Study Guide: Designing a Minibinder Against PilZ

The target is the pilus assembly protein PilZ from Nitrobacteraceae.

Target sequence: MDDNRRFPRREIGEPAHVSFNGVSLGCLLVNISEEGAAIEVDNTAYVPERFRLVTSGGVRDCRLVWIKQNRIGVAFDH

Starting binder sequence: MSEEERRARLRRLIRELRRLIRRLERMLESAEEEGESAEDIAFAHLLIMAYERMDWDSIESVELLVEVVRDFLEARASQ

The predicted pose of the binder on its target:
């Protein structure tokens, strides 16, 4: 099944949360790997440089790498 | 850290995590009556799912979940 070689890659969404200092912000997990993830949030101004990403798979320490519109790329700390 | 120290620390973290998860479960049981937001309810459910899938041999994983759940519950209590 050919799904995105000519078109923008389809978003694969899973509910997730950005967590810091007891604050929880809902977000959409767009993709994830061993090294990092891309998430989509309503307002990137609220997302700090470091935070925890909470998914059904667990909690990961994250470092903000890039911001593009409502999308944020993060790297996981090991 | 010795293996004995590691296991003792892990045991303490797991005990604390279980206590925190029970508090989340109680929050969810009364969430409608207490007017909890849909976002907080969804987050609490997600934390419980992470707990159910926890790698119990990883101190880092257990500690991160403890911190997130504790911080969430304490922030709610101060509102």
């Amino acid at each position: 099944m050919d799904d995105n070689r000519r078109f923008p890659r389809r978003e694969i969404g899973e509910p997730a949360h950005v967590s810091f200092n007891g604050v929880s912000l809902g977000c959409l997990l767009v993709n994830i790997s061993e090294e990092g993830a891309a998430i989509e949030v309503d307002n990137t101004a609220y997302v700090p440089e470091r935070f925890r990403l909470v998914t059904s798979g667990g909690v990961r320490d994250c470092r903000l790498v890039w911001i593009k519109q409502n999308r944020i790329g993060v790297a996981f700390d090991h | 850290m010795s293996e004995e120290e590691r296991r003792a620390r892990l045991r303490r973290l797991i005990r604390e995590l279980r206590r925190l998860i029970r508090r989340l479960e109680r929050m969810l049981e009364s969430a409608e009556e207490e007017g909890e937001s849909a976002e907080d309810i969804a987050f609490a459910h997600l934390l419980i799912m992470a707990y159910e899938r926890m790698d119990w041999d990883s101190i880092e994983s257990v500690e991160l979940l403890v911190e997130v759940v504790r911080d969430f519950l304490e922030a709610r209590a101060s509102q």

Every structure described here is a computed model, and every verdict on binding is a prediction that rests on how well a modelled interface scores, not on a measurement.

Problem: The starting design serves as the first template. A variant carries two mutations in the binder, Leu46Tyr in helix 2 and Phe72Val in helix 3. How does it compare?

Solution: It scores far below the template, which stays in place. In the template, Leu46 lies against the target's Ala16, Val54, Thr55 and Ser56, while Phe72 only grazes Gly22. The variant gives no placement reliable enough to read new contacts from. Tyrosine is bulkier and more polar than leucine, so it may fit this patch poorly, but the two mutations are not separated.

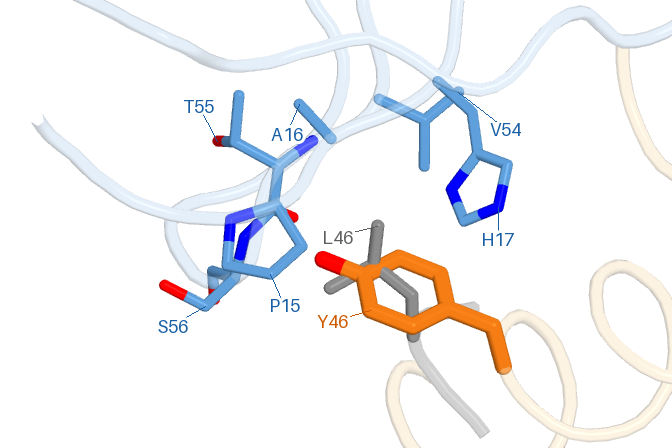
Close-up of Leu46Tyr, with the old side chain in gray, the new one in orange and the target's Pro15, Ala16, His17, Val54, Thr55 and Ser56 in blue. Dashes in these pictures mark polar contacts in a single prediction; the text counts only contacts that most of the models share.

Problem: Near the end of helix 3, the template is given Asp71Ser and Phe72Asn. Is the pair helpful or harmful?

Solution: It is predicted to be strongly harmful, and the template is kept. Asp71 originally grazes the target's Asn21 and Gly22, and Ser71 still grazes Gly22. Phe72 had a slight touch on Gly22, which Asn72 does not hold. The neighboring Ala75 also loses its contact with Gly22. Swapping a large aromatic ring for a small polar group probably weakens this edge, though the contacts involved are few for so large a drop.

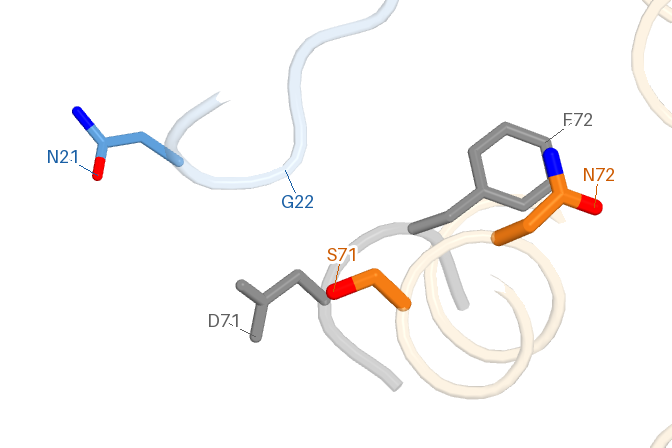
Close-up of Asp71Ser and Phe72Asn beside the target's Asn21 and Gly22.

Problem: The next variant combines Glu39Tyr in helix 2 with Leu64Glu in helix 3. What does the calculation make of it?

Solution: The variant is heavily disfavored by the calculation, so the template does not change. Glu39 starts with a side-chain hydrogen bond to the backbone of the target's Gly26, and Leu64 rests on Arg52, Val59 and Asp61. No dependable new pose emerges. One likely problem is the negative charge that Glu64 brings close to the target's Asp61, but Glu39Tyr could be just as responsible.

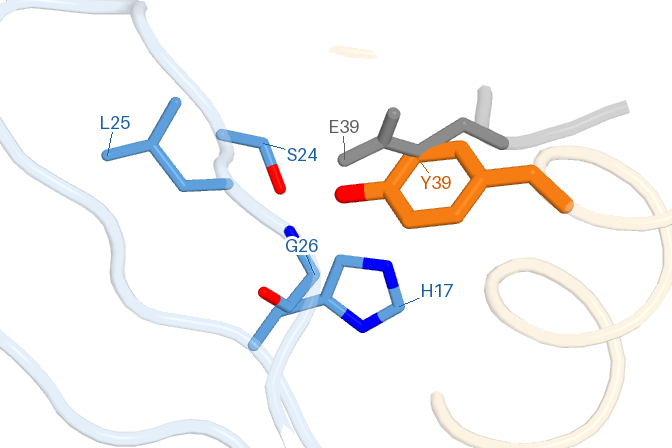
Close-up of Glu39Tyr with the target's His17, Ser24, Leu25 and Gly26.

Problem: Three mutations arrive together: Ile48Val and Glu52Arg in helix 2, and Leu64Ser in helix 3. Does predicted affinity rise or fall?

Solution: Predicted affinity is far lower, and the template stands. Neither position 48 nor position 52 has a steady contact with the target, before or after. Leu64 is the one that changes at the interface: its firm contacts with Arg52, Val59 and Asp61 shrink to light touches once it is serine. The loss of greasy surface there is the likeliest reason, although the other two mutations could still affect the binder itself.

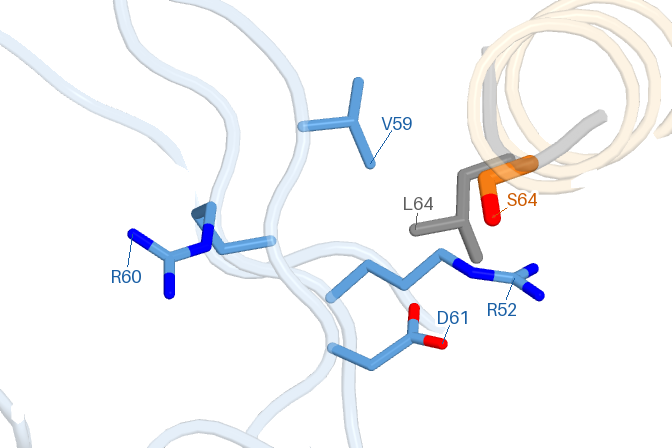
Close-up of Leu64Ser facing the target's Arg52, Val59, Arg60 and Asp61.

Problem: Helix 3 now takes two conservative-looking mutations, Leu64Ile and Val68Ala. Are they harmless?

Solution: No, the pair is computed to be very unfavorable, and the template is retained. In the template, Leu64 covers Arg52, Val59 and Asp61 of the target, and Val68 also leans on Arg52. The variant's pose is too uncertain to show what replaces these contacts. Alanine is smaller than valine, so it probably covers less of Arg52, but the share due to Leu64Ile is unknown.

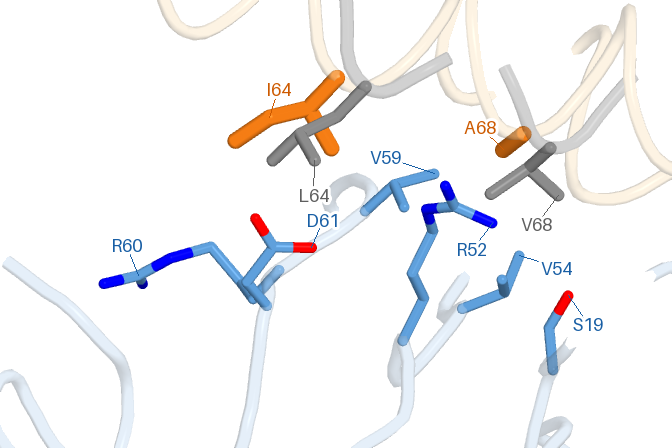
Close-up of Leu64Ile and Val68Ala with the target's Ser19, Arg52, Val54, Val59, Arg60 and Asp61.

Problem: Ala8Arg in helix 1 is paired with Ala50Ile in helix 2. Does the template gain or lose?

Solution: It gains: the variant scores above the template and becomes the new one. Position 8 has no steady contact with the target either way. Position 50 sits on the target's Gly58 both before and after. Some contacts are even given up, with Leu46 leaving Ala16 and Ser56, and Leu64 leaving Arg52. Isoleucine's larger greasy side chain probably fills the space near Gly58 better than alanine, but Ala8Arg was not tested apart from it.

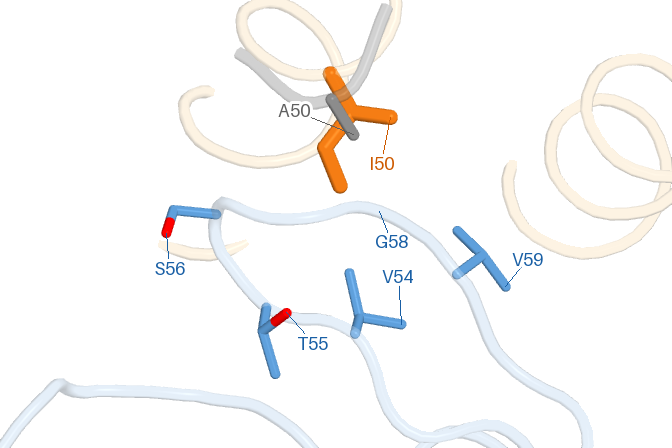
Close-up of Ala50Ile with the target's Val54, Thr55, Ser56, Gly58 and Val59.

Problem: Starting from the updated template, a variant has Leu46Ile and Ile50Leu in helix 2 and Asp71Lys in helix 3. How does it fare?

Solution: It scores far below the template, which remains. Leu46 now rests on the target's Val54 and Thr55, Ile50 on Gly58, and Asp71 grazes Asn21 and Gly22. With the variant, the model commits to no pose worth interpreting. Leucine and isoleucine are alike in size and greasiness, so the result may reflect side-chain shape, or the charge reversal at position 71. The contacts cannot decide between them.

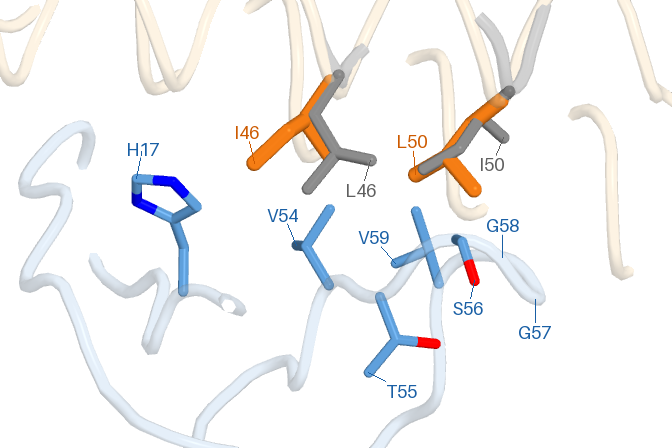
Close-up of Leu46Ile and Ile50Leu, the variant laid onto the earlier design's pose, with the target's His17, Val54, Thr55, Ser56, Gly57, Gly58 and Val59.

Problem: Consider Glu39Arg and Ile50Ser in helix 2, together with Asp71Gly in helix 3. Favorable or unfavorable?

Solution: The trio is computed to be highly unfavorable, leaving the template unchanged. Glu39 touches the target's Leu25 and Gly26 and hydrogen-bonds to the backbone of Gly26, while Ile50 contacts Gly58. The variant's own contacts cannot be read with confidence. Serine is smaller and more polar than isoleucine, so a loss of greasy cover near Gly58 is a reasonable suspicion, with the other mutations also in play.

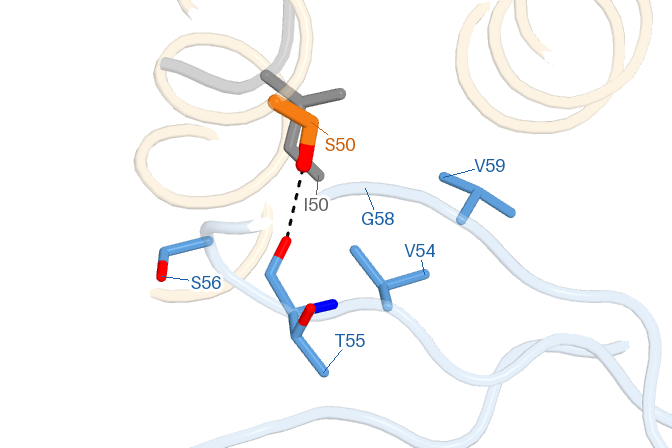
Close-up of Ile50Ser with the target's Val54, Thr55, Ser56, Gly58 and Val59.

Problem: Two neighbors on helix 2 become aromatic variants of one another: Glu39Phe and Phe43Tyr. Is this helpful?

Solution: It is predicted to be very harmful, and the template carries on. Phe39 spreads over the target's His17, Ser24, Leu25 and Gly26, more residues than Glu39 reached, but the hydrogen bond to the backbone of Gly26 is gone. Tyr43 keeps the contacts of Phe43 with His17, Ser24 and Val54. Elsewhere, Leu64 gains Arg52 and Leu46 loses Thr55. Phenylalanine's side chain cannot hydrogen-bond, and that may outweigh the wider contact.

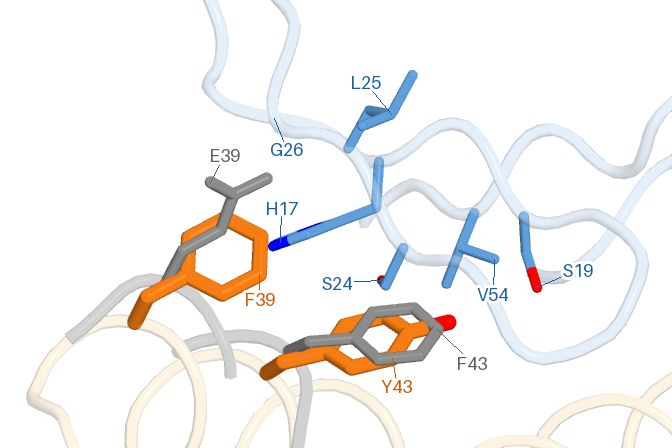
Close-up of Glu39Phe and Phe43Tyr with the target's His17, Ser19, Ser24, Leu25, Gly26 and Val54.

Problem: Phe43Tyr appears again, this time with Leu46Thr, also in helix 2, and Glu60Gln in helix 3. Where does the variant land?

Solution: It lands below the template, which is kept. Tyr43 holds on to His17, Ser24 and Val54 and adds a hydrogen bond to the target's Ser19. Thr46, however, only skims His17 and Val54, where Leu46 had rested firmly on Val54 and Thr55. Gln60 drops a faint touch on His78. The smaller, more polar threonine likely costs more greasy contact than the new hydrogen bond repays.

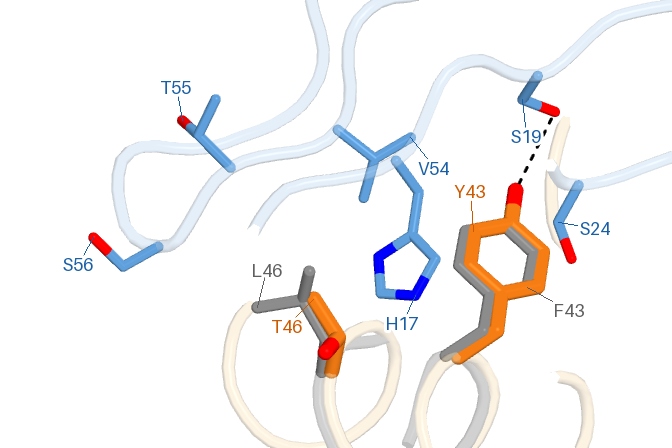
Close-up of Phe43Tyr and Leu46Thr with the target's His17, Ser19, Ser24, Val54, Thr55 and Ser56.

Problem: What happens when Leu46Arg in helix 2 is joined by Phe72Leu in helix 3?

Solution: Predicted affinity falls a long way, and the template holds its place. Arg46 keeps contact with the target's Val54 and Thr55 and gains a hydrogen bond to the backbone of Pro15. Leu72 grazes Gly22 just as Phe72 did. Met49, however, loses Ser56. A charged side chain is probably costly where a greasy one was resting on Val54, yet the contact list alone does not account for so large a drop.

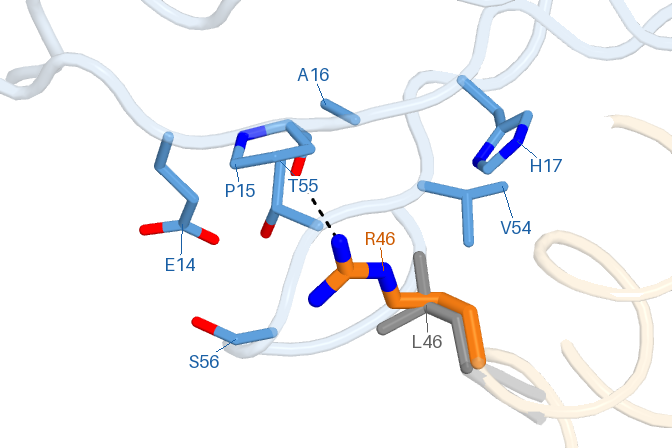
Close-up of Leu46Arg with the target's Glu14, Pro15, Ala16, His17, Val54, Thr55 and Ser56.

Problem: One variant changes Arg53Leu in helix 2 and both Val68Tyr and Phe72Tyr in helix 3. Does it rise above the template?

Solution: Far from it: the variant is strongly disfavored by the calculation, and the template stays. Before the change, Arg53 brushes the target's Ser56, Val68 rests on Arg52, and Phe72 brushes Gly22. Afterward the modelled placement is too doubtful to compare. Tyrosine is much larger than valine and may not fit beside Arg52, but with three mutations at once this is only a possibility.

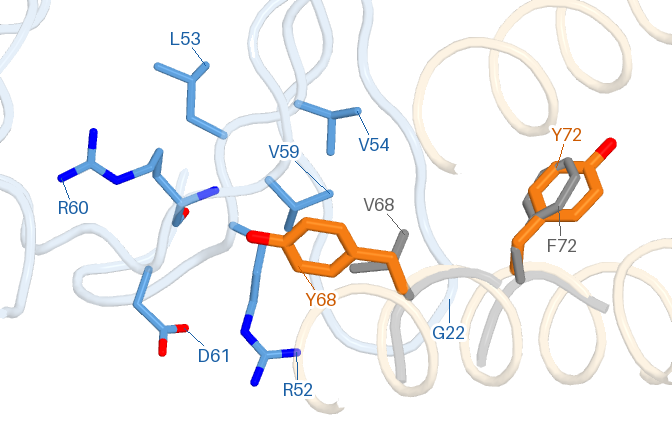
Close-up of Val68Tyr and Phe72Tyr, the variant laid onto the earlier design's pose, with the target's Gly22, Arg52, Leu53, Val54, Val59, Arg60 and Asp61.

Problem: Mutations now fall on all three helices: Glu34Lys in helix 1, Glu39Asn in helix 2 and Val69Ser in helix 3. What is the verdict?

Solution: The set is computed to be favorable, and this variant replaces the template. Positions 34 and 69 have no steady target contact before or after. Glu39 had touched Leu25 and Gly26, with one hydrogen bond to the backbone of Gly26. Asn39 hydrogen-bonds to the target's His17 and to the backbone of both Ser24 and Gly26. These extra polar links, made without a charge, probably help, though the other two mutations may contribute.

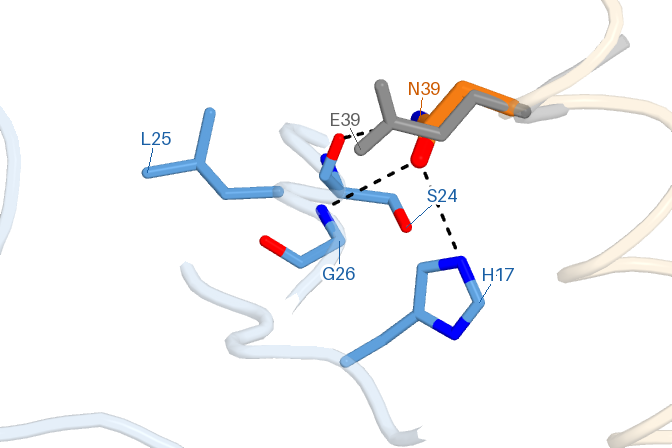
Close-up of Glu39Asn with the target's His17, Ser24, Leu25 and Gly26.

Problem: On the new template, Leu46Arg returns, now accompanied by Glu67Gln in helix 3. Does the different setting change its fortunes?

Solution: It does not; the variant scores far below the template, which is retained. The binder settles in a different pose, where Arg46 hydrogen-bonds to the backbone of the target's Ala45 and lies on the target's Tyr46. Gln67 has no steady contact, whereas Glu67 had formed a salt bridge with Arg52. Glutamine carries no charge and cannot keep that salt bridge, which may help explain the shift, but Leu46Arg may matter equally.

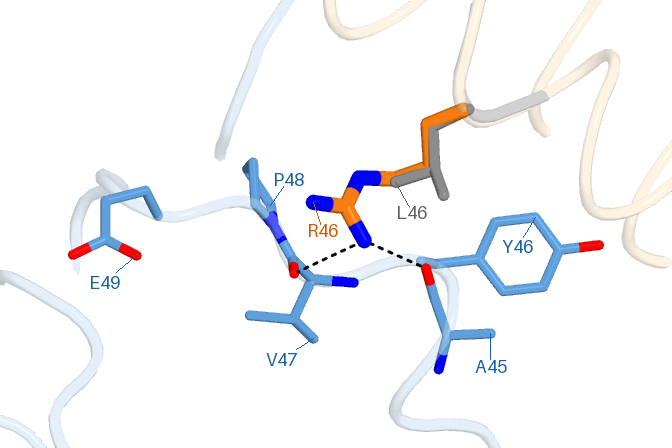
Close-up of Leu46Arg, the old binder laid onto the new pose, with the target's Ala45, Tyr46, Val47, Pro48 and Glu49.

Problem: Two greasy residues of helix 2 are exchanged for other greasy ones, Leu46Ile and Ile50Phe. Is the swap harmless?

Solution: It is predicted to be severely harmful, so the template is unchanged. Phe50 reaches more of the target than Ile50 did, covering Val54, Ser56, Gly58 and Val59 rather than Gly58 alone. Meanwhile Ile46 merely skims His17 and Val54, and Met49 loses Ser56. The bulk of phenylalanine may crowd its neighbors, so that gains at one position are paid for at others.

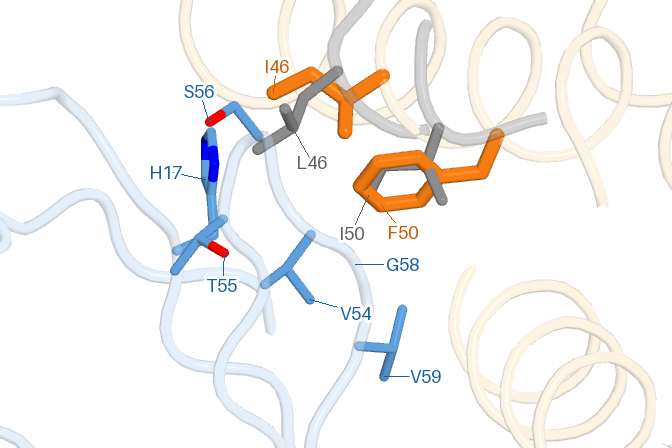
Close-up of Ile50Phe and Leu46Ile with the target's His17, Val54, Thr55, Ser56, Gly58 and Val59.

Problem: Phe43Trp in helix 2 is combined with Asp71Val and Phe72Arg in helix 3. How does the variant rank?

Solution: It ranks far below the template, which continues. Phe43 sits on the target's His17, Ser24 and Val54, while Asp71 and Phe72 make only light touches around Gly22. No trustworthy pose is found for the variant. Tryptophan is larger than phenylalanine and may be too big for the space, but the changes in charge at positions 71 and 72 could also be to blame.

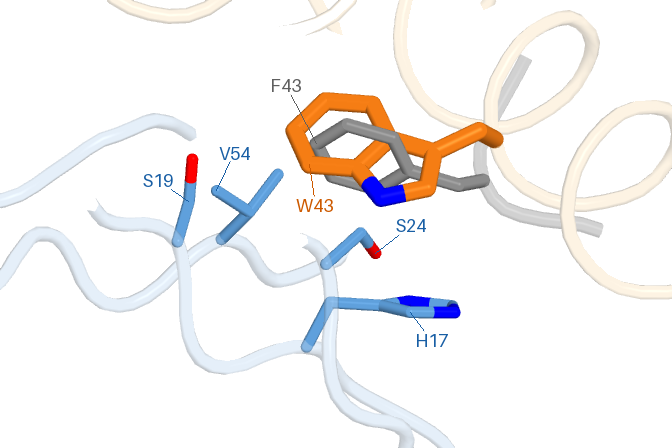
Close-up of Phe43Trp, the variant laid onto the earlier design's pose, with the target's His17, Ser19, Ser24 and Val54.

Problem: An aromatic set is tried: Phe43Tyr and Leu46Phe in helix 2, with Leu65Phe in helix 3. Do larger rings raise predicted affinity?

Solution: Predicted affinity is lower, and the template remains. Phe46 widens its reach to the target's Pro15, Ala16, His17, Val54 and Thr55, Phe65 rests more firmly on Val59, and Tyr43 keeps its old partners. Val68 also gains Val59. Against this, Asn39 loses its hydrogen bond to His17, and Ile50 trades Gly58 for Thr55. The added bulk may disturb contacts that were already working.

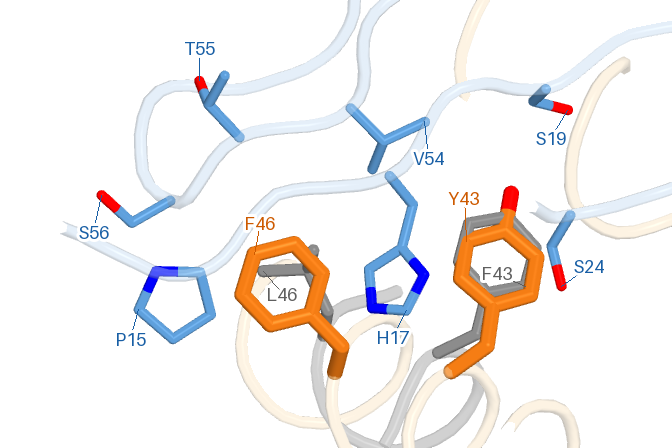
Close-up of Leu46Phe and Phe43Tyr with the target's Pro15, His17, Ser19, Ser24, Val54, Thr55 and Ser56.

Problem: Side by side in helix 3, Leu64Phe and Leu65Gln are introduced. Better or worse?

Solution: Worse: the pair is disfavored by the calculation, and the template is kept. Phe64 touches Arg52, Val59 and Asp61 of the target, while Leu64 had touched Val59 alone. Gln65 skims Val59 much as Leu65 did. The contacts therefore do not explain the result. Placing a polar glutamine where a greasy leucine was could carry a cost, but this is tentative.

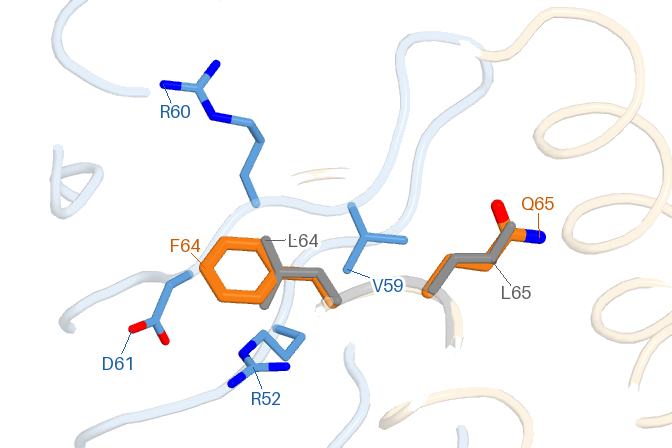
Close-up of Leu64Phe and Leu65Gln with the target's Arg52, Val59, Arg60 and Asp61.

Problem: A further variant has Met49Leu in helix 2, with Asp71Lys and Phe72Met in helix 3. What is its outcome?

Solution: It scores far below the template, which is not replaced. Met49 rests on the target's Ser56, and Asp71 and Phe72 lightly touch the area of Asn21 and Gly22. The variant's pose is not clear enough to show what becomes of these contacts. Asp71Lys reverses a charge, which is the most drastic of the three changes chemically, but nothing here isolates its effect.

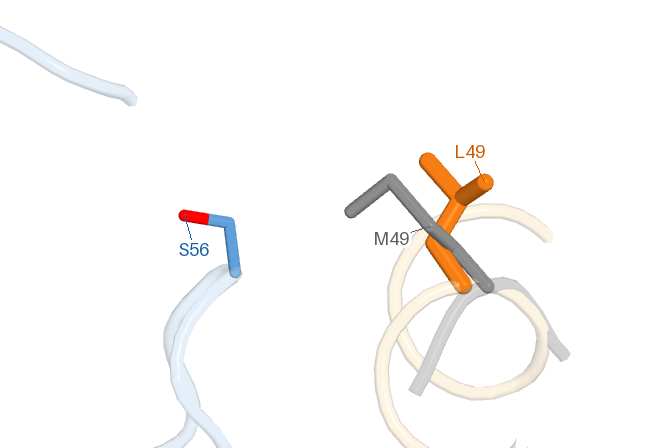
Close-up of Met49Leu, the variant laid onto the earlier design's pose, with the target's Ser56.

The best design overall is therefore the template set by Glu34Lys, Glu39Asn and Val69Ser, which also carries the earlier Ala8Arg and Ala50Ile. It is predicted to be far better than the starting design.

Final binder sequence: MSEEERRRRLRRLIRELRRLIRRLERMLESAEEKGESANDIAFAHLLIMIYERMDWDSIESVELLVEVSRDFLEARASQ

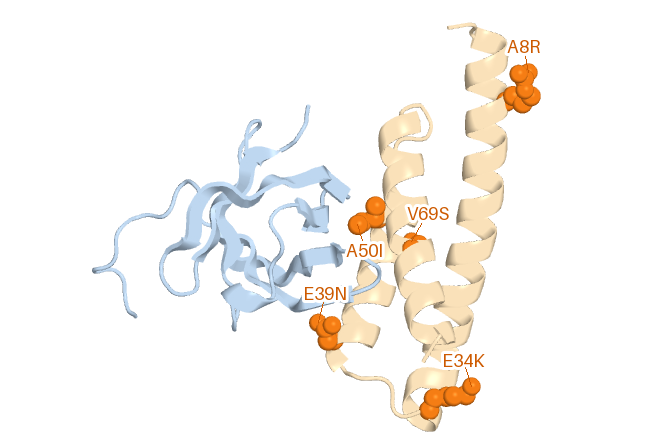
The whole final complex, with the target in pale blue, the binder in pale orange and the side chains that differ from the start as orange spheres.

What does this target want from a binder? The predictions favor a greasy face on helix 2, with Phe43 against His17, Ser24 and Val54, Leu46 against Val54 and Thr55, Met49 on Ser56, and a mid-sized Ile50 on Gly58. Beside it, position 39 suits a small, uncharged polar side chain: asparagine can hydrogen-bond to His17 and to the backbone of Ser24 and Gly26. On helix 3, Leu64 and Val68 supply greasy contact with Val59 and Arg52, Glu67 offers a negative charge to Arg52, and Ala75 sits on Gly22.

The predictions advise against replacing Leu46 with polar, charged or aromatic residues, or even isoleucine, and against replacing Leu64 with glutamate, serine, isoleucine or phenylalanine. They also give no support for altering Phe43, Asp71 or Phe72, or for exchanging Ile50 for leucine, serine or phenylalanine. All of these changes were tested in company, so the blame for any single one stays uncertain. The same doubt covers the gains, since Ala50Ile and Glu39Asn each came with mutations away from the interface. A final caution is that more contact does not guarantee a better prediction: larger side chains at positions 39, 46, 50 and 64 touched more of the target in variants that still scored below their templates.